Designing a minibinder for an ArsR-type helix-turn-helix protein

How does a small protein grip a surface that water already suits so well? Our target, an HTH arsR-type domain-containing protein from Bacillota, presents positive charges, negative charges and hydroxyl groups, with a few nonpolar side chains among them. A binder has to repay the cost of stripping water from whatever it covers.

Target sequence: MERDYRAAARVFKALCDPKRLAILEELRGGEKCACVLQEPMELTQSGLSYHMKVLCESGLVESRQEGKWTHYQLSRTGRDYAVKLLLELTTPVTEQGTPLE

Starting minibinder, 72 residues: PSKKERLIQLLEKFKAGGAKNFSPNDFEETDDLIVKIFKEEPKESMEIADAYDEPILRFDEAYRKYLKKKAQ

Backbone model:
Amino acid sequence: MERDYRAAARVFKALCDPKRLAILEELRGGEKCACVLQEPMELTQSGLSYHMKVLCESGLVESRQEGKWTHYQLSRTGRDYAVKLLLELTTPVTEQGTPLE
Amino acid sequence: PSKKERLIQLLEKFKAGGAKNFSPNDFEETDDLIVKIFKEEPKESMEIADAYDEPILRFDEAYRKYLKKKAQ
Repeated sequence: MERDYRAAARVFKALCDPKRLAILEELRGGEKCACVLQEPMELTQSGLSYHMKVLCESGLVESRQEGKWTHYQLSRTGRDYAVKLLLELTTPVTEQGTPLE
Repeated sequence: PSKKERLIQLLEKFKAGGAKNFSPNDFEETDDLIVKIFKEEPKESMEIADAYDEPILRFDEAYRKYLKKKAQ
């Protein structure tokens, strides 16, 4: 097993906050600028910056710099990693290490 | 002190005494440092996020209330 538990924990830490879950829901509608996200989330400028950093470092969100504007979108690769991680960590194995499911 | 060192000082002050110990300058400086560090310094921002998650979340709530009062 070559799983990096620290990286894995960052994925679950990113999901473990109601505001971050709401941000993910907003991004289901497509790429959005930081300014568009801030007001409906009821976050300060620093609060938004913090949450987006946590989401980006988890891999669940990608950022794109366009001049002075930062845009965010959901990451398909990050989602796929998170789903695989959850399944692997919670799927029982045989004594030989083979998944039971 | 560096931006990282100053932000840590402010977060420790907030952690210890909460909003009642924060001057208007403390609020504005903390906000500015969080924005700058988390935009410009990826490694330092993650170190701070790992160590100060709960204080940052509580700071955000307090600063939002401060901004609402300031706008009145």

All structures and binding effects here are computed, not measured. Each design mutates the best one so far, the incumbent, and replaces it only if predicted to bind better. Mutations always belong to the binder, and target residues are identified as such.

1. Problem: In binder helix 3, L57 rests on target Y50, while R64 forms a salt bridge with target E42 but lies near the positive target K19. Is L57E+R64M an upgrade or a downgrade? Solution: A predicted upgrade, and the new incumbent. Binder E57 meets target H51, despite the nearby negative target D17, and M64 lies against target L43 and T44. Trading repulsion for nonpolar contact at 64 may help, but this design cannot separate the mutations.

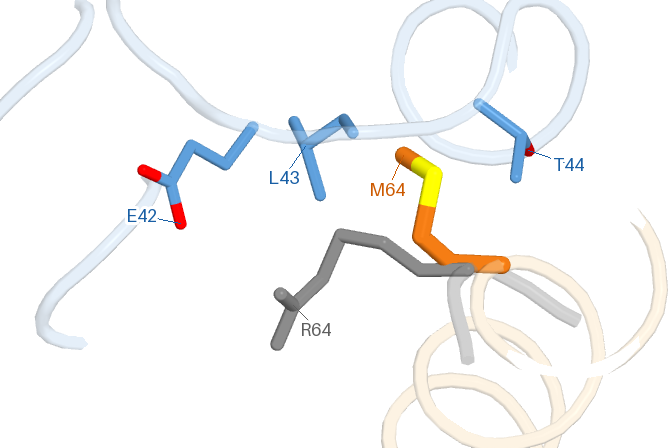
R64M beside target E42, L43 and T44, with the old side chain gray, the new one orange and target residues blue. Throughout, dashed lines are the polar contacts of just the one model drawn; the discussion ignores those that don't recur across predictions.

2. Problem: Binder E57 touches target H51 and shares a negative charge with nearby target D17. Does E57H reduce binding? Solution: No, predicted binding holds, and the incumbent stays. Histidine hydrogen-bonds to target D17 and leans on target K19. Removing the repulsion brings no net gain, suggesting that either polar residue serves here.

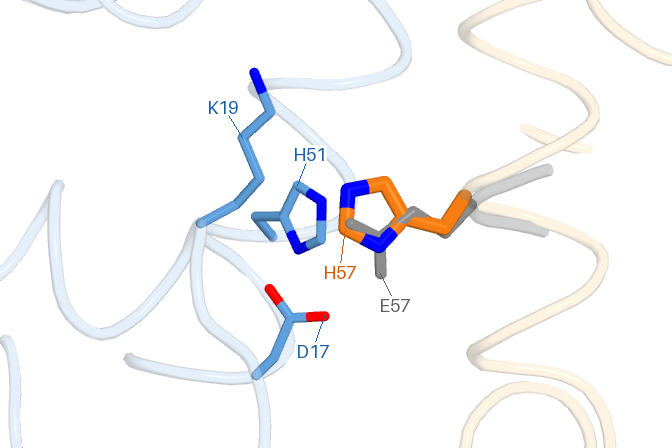
E57H with target D17, K19 and H51.

3. Problem: Binder A49 sits against target Y50, and binder D50 pairs with target R10 and K13. If we introduce A49T+D50V, should we expect improvement? Solution: No, expect a steep decline. No reliable bound structure emerges. Valine cannot form salt bridges, and branched threonine may crowd the tyrosine, so either could be responsible.

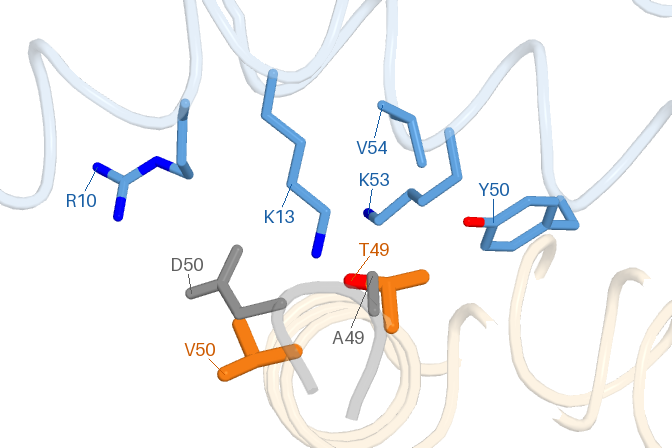
A49T+D50V with target R10, K13, Y50, K53 and V54.

4. Problem: Binder L67, late in helix 3, only grazes target T44. Would L67Y make binding worse or better? Solution: Far worse, by prediction. The binder's placement becomes uncertain. Perhaps the ring does not fit, although such a faint original contact hardly explains the loss.

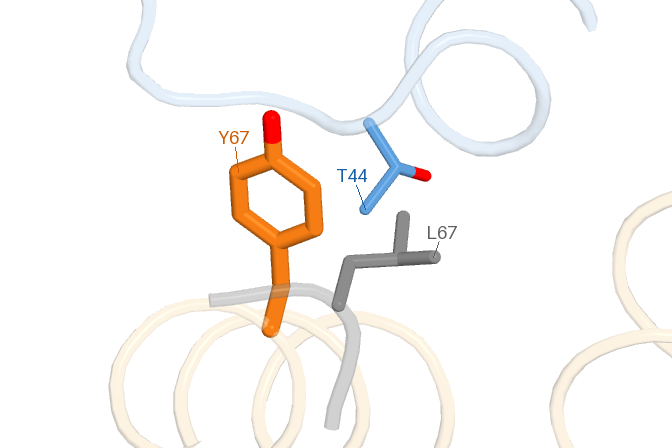
L67Y beside target T44.

5. Problem: Binder P42, in a loop, brushes target K53 and E57, while binder D60 hydrogen-bonds to target T44. Is P42N+D60E likely to make the binder stickier? Solution: No, binding is predicted to be unchanged, so neither mutation is kept. N42 skims target K53, and E60 hydrogen-bonds to target T44, S46 and the G47 backbone. The longer acid apparently does much the same job.

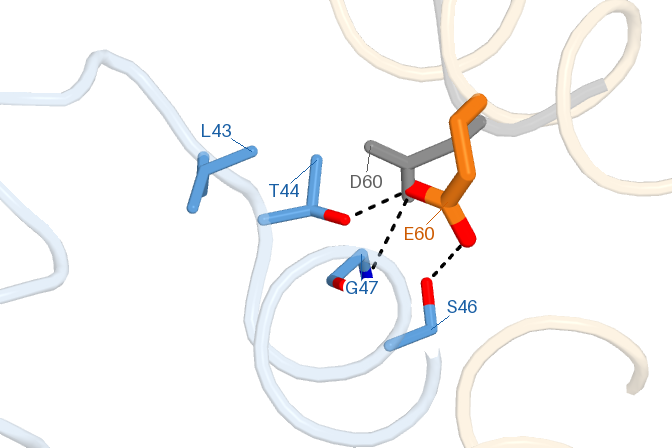
D60E with target L43, T44, S46 and G47.

6. Problem: Binder D31, in helix 2, hydrogen-bonds to target S46, D60 does so to target T44, and P42 lies at the interface's fringe. Does D31H+P42Y+D60T improve complementarity? Solution: No, modelled binding worsens sharply. Without a trustworthy complex to inspect, we can only suspect that the target's hydroxyl groups lose good partners when the carboxylates go.

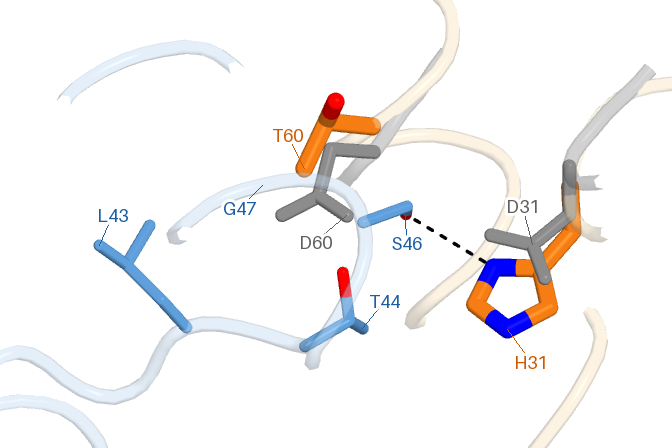
D31H and D60T with target L43, T44, S46 and G47.

7. Problem: Binder F38 contacts target Y50 and K53, I56 meets the same tyrosine, and D60 holds target T44. Is F38R+I56Y+D60P an upgrade or a downgrade? Solution: A large predicted downgrade, with no settled binding mode. Each mutation is suspect: arginine brings positive charge toward a lysine, tyrosine adds bulk, and proline both removes the carboxylate and tends to break helices.

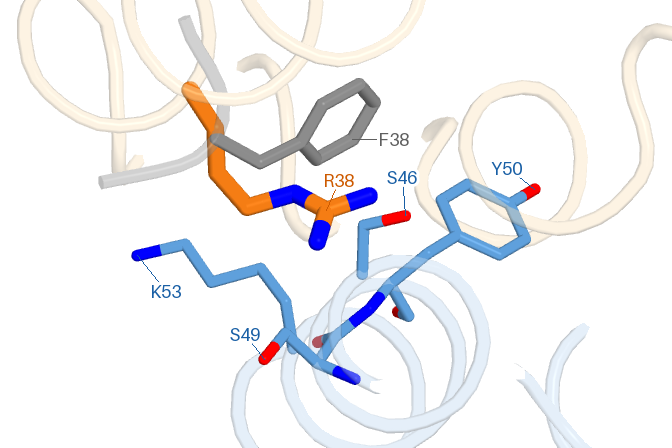
F38R, laid onto the incumbent's pose, with target S46, S49, Y50 and K53.

8. Problem: Binder Q9, in helix 1, has no lasting contact with the target. Does Q9E reduce binding? Solution: No, it increases predicted binding, and this design becomes the incumbent. E9 also stays off the target, but a salt bridge appears between binder K68 and target E42. The effect seems indirect, perhaps through overall charge.

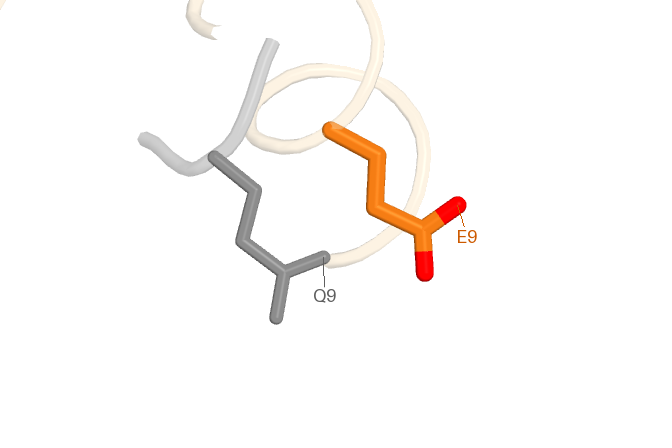
Q9E, with no target residue close enough to draw.

9. Problem: Binder M46 lies against target R10, K53 and E57, and binder I56 against target Y50. Should we expect M46R+I56V to improve the binder? Solution: No, expect a severe decline. The complex cannot be modelled with confidence. Arginine may be repelled by the target's basic side chains, and the shorter valine may cover the tyrosine less well.

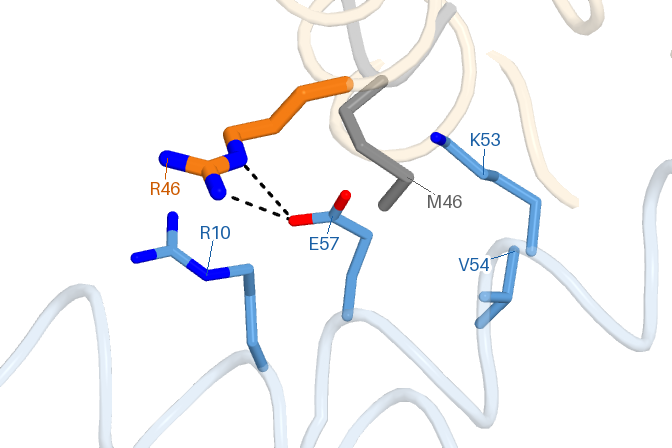
M46R with target R10, K53, V54 and E57.

10. Problem: Binder P42 scarcely reaches target K53, E61 has no regular partner, and M64 covers target E42, L43 and T44. Would P42G+E61A+M64F make binding worse or better? Solution: Better, as computed, and all three pass into the incumbent. G42 and A61 make no stable contacts, while F64 covers the same target loop, perhaps more snugly with its flat ring. Elsewhere, binder D53 gains a salt bridge to target R20 and a hydrogen bond to target Y50, though it also nears target D17.

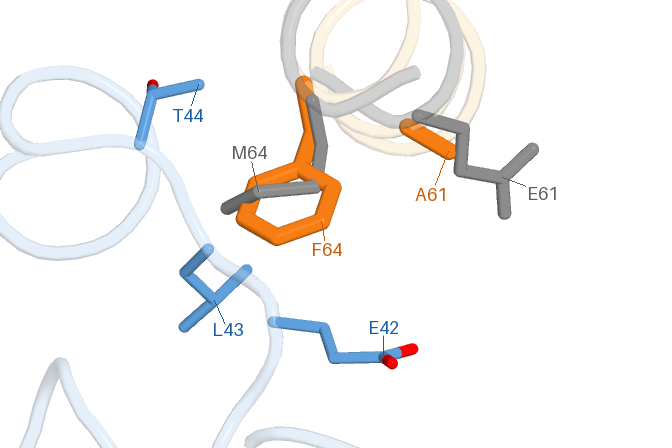
E61A and M64F with target E42, L43 and T44.

11. Problem: Binder F64 lies across target E42, L43 and T44. Is the reversal F64M likely to make the binder stickier? Solution: No, it is predicted to be less sticky. Methionine reaches the same residues, but binder L67 loses touch with target T44. This isolates a benefit of phenylalanine, plausibly its broad, rigid surface.

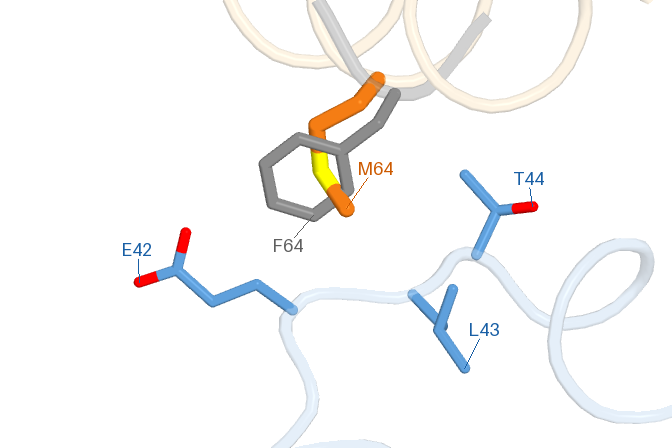
F64M with target E42, L43 and T44.

12. Problem: Binder D53 sits near target D17, pairs with target R20 and hydrogen-bonds to target Y50. Does D53Y improve complementarity? Solution: No, predicted binding worsens greatly. The new ring makes only glancing contact with target Y50, and the salt bridge and hydrogen bond vanish. They appear to outweigh any relief from repulsion.

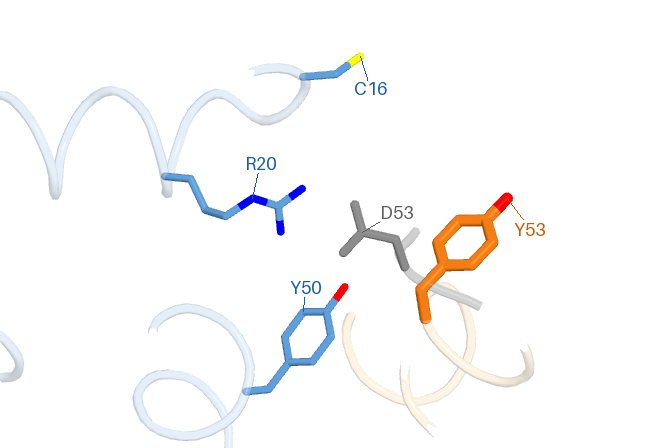
D53Y with target C16, R20 and Y50.

13. Problem: Binder M46 nestles among target R10, K53, V54 and E57. Is M46D an upgrade or a downgrade? Solution: A downgrade in the prediction. Aspartate gives up that packing and faces the like charge of target E57, while binder D50 loses its bridge to target R10. Despite its charges, this patch seems to prefer a long nonpolar partner for its carbon chains.

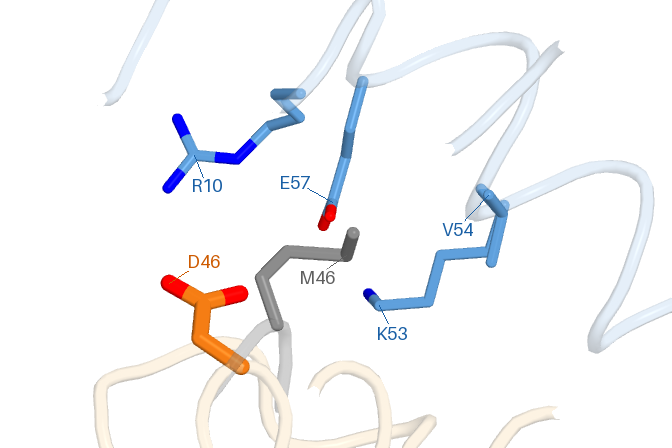
M46D with target R10, K53, V54 and E57.

14. Problem: Binder E57 remains close to another acid, target D17. Does E57L, which restores the starting residue, reduce binding? Solution: Yes, computed binding falls a long way. Leucine settles back on target Y50, and binder L67 slips off target T44. The contacts do not explain so large a drop, but histidine's earlier showing suggests that this charged neighborhood prefers a polar residue.

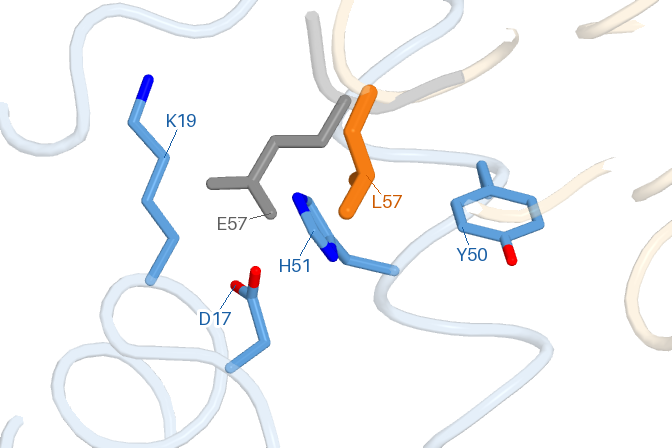
E57L with target D17, K19, Y50 and H51.

15. Problem: Binder D31 accepts a hydrogen bond from target S46. If we introduce D31Y, should we expect improvement? Solution: No, expect a large decline. Tyrosine touches the serine without bonding to it, and binder L67 parts from target T44. A compact acceptor probably suits this spot better than a bulky ring.

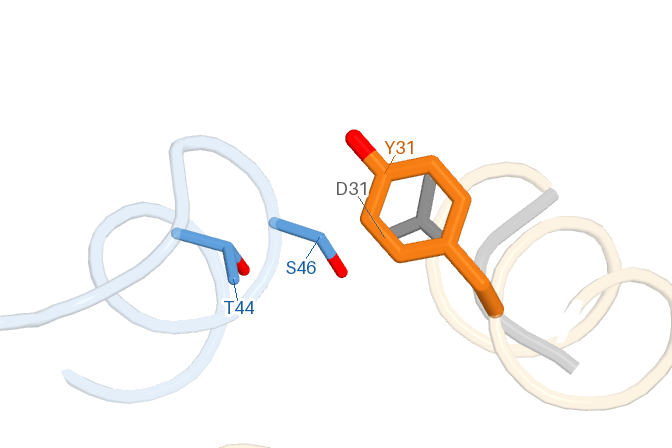
D31Y with target T44 and S46.

16. Problem: Binder M46 spans target R10, K53, V54 and E57, while A49 and I56 both touch target Y50. Would M46I+A49N+I56L make binding worse or better? Solution: Much worse, the prediction says, and no dependable arrangement results. Isoleucine and leucine keep their positions nonpolar, so shape may matter, or asparagine alone may be too large and polar to replace alanine.

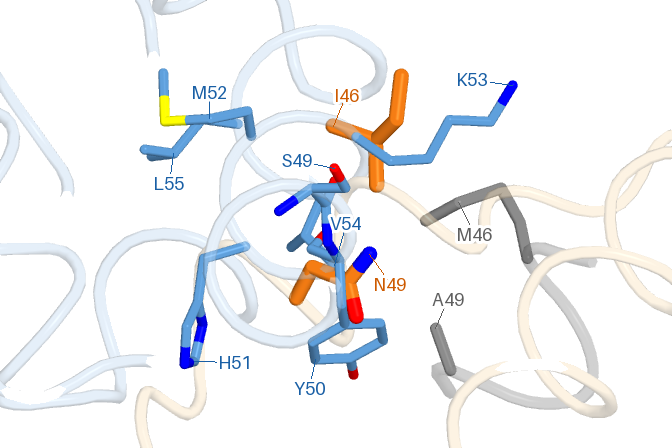
M46I and A49N, laid onto the incumbent's pose, with target residues including Y50, K53 and V54.

17. Problem: Binder K39, in helix 2, makes no persistent contact with the target. Is K39L likely to make the binder stickier? Solution: No, it is predicted to be far less sticky, with no clear way to dock. The contacts offer no explanation. Lysine may support the binder's own fold or charge balance.

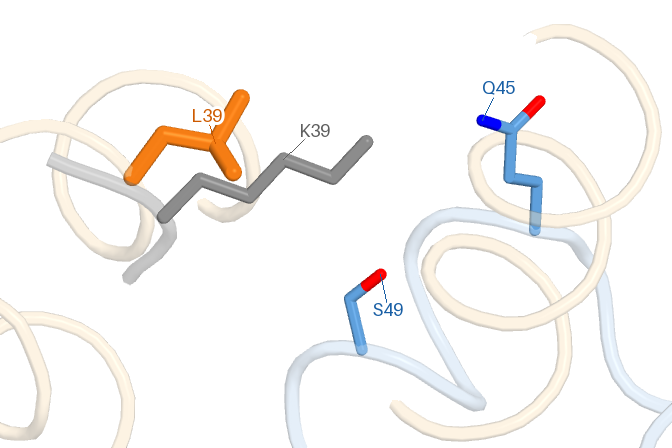
K39L, laid onto the incumbent's pose, with target Q45 and S49.

18. Problem: Binder A49 touches target Y50, D60 hydrogen-bonds to target T44 and G47, and F64 covers the target loop from E42 to T44. Does A49L+D60G+F64W improve complementarity? Solution: No, modelled binding is much poorer. The binder shifts, with L49 reaching target Y50 and V54 and W64 still on the loop, while G60 holds nothing. Added bulk apparently cannot replace the lost hydrogen bonds, and glycine may also loosen the helix.

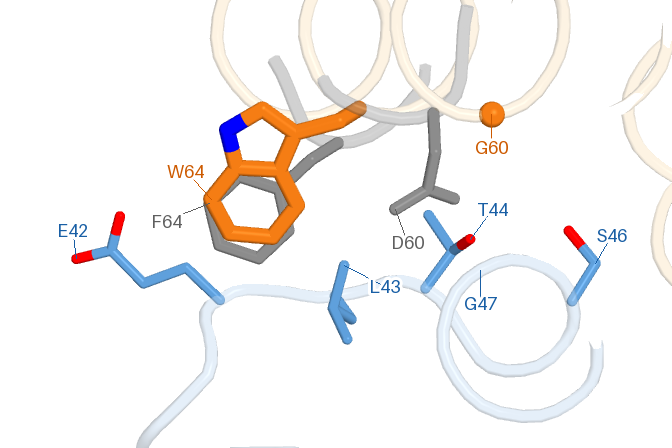
D60G and F64W with target E42, L43, T44, S46 and G47.

19. Problem: Binder E57 neighbors target D17, D60 bonds to target T44 and G47, and Y63 rests on that threonine. Is E57F+D60F+Y63I an upgrade or a downgrade? Solution: A major predicted downgrade, leaving no credible complex. Phenylalanines in place of acids probably leave polar target groups unsatisfied, although losing the tyrosine may contribute too.

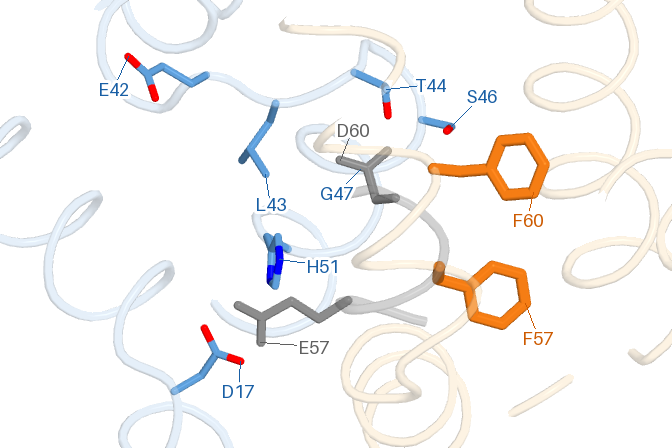
E57F and D60F with target residues including D17, T44, G47 and H51.

The best overall is design 10, which carries Q9E+P42G+L57E+E61A+R64F relative to the start and is predicted to bind far better than it.

Final sequence: PSKKERLIELLEKFKAGGAKNFSPNDFEETDDLIVKIFKEEGKESMEIADAYDEPIERFDAAYFKYLKKKAQ

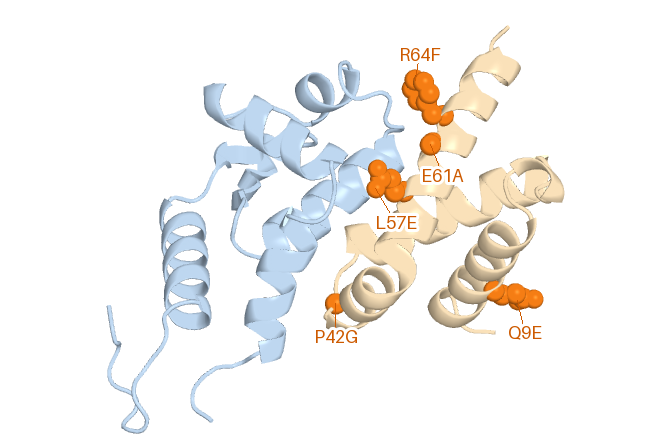
The whole final complex, with the target pale blue, the binder pale orange and side chains that differ from the start as orange spheres.

So what does this target want? The predictions favor an interface carried by binder helix 3, with support from helix 2. Nonpolar side chains supply the fit: binder F38, A49 and I56 around target Y50, a long M46 by target V54, and an aromatic F64 on the target's E42 to T44 loop, joined there by Y63 and L67.

They also favor well-placed acids: binder D31 for target S46, D50 for target R10, D53 for target R20 and Y50, and D60 for target T44 and G47, where glutamate seems tolerable too. Binder position 57 does best with a polar residue, glutamate or histidine. Away from the steady contacts, binder E9 and K39 are preferred for reasons that remain unclear.

The predictions argue against tyrosine at binder positions 31, 53 or 67, leucine at 39 or 57, and aspartate at 46. Enlarging A49, reshaping I56 and removing the acid at 60 also look risky, though each is tested only alongside other mutations.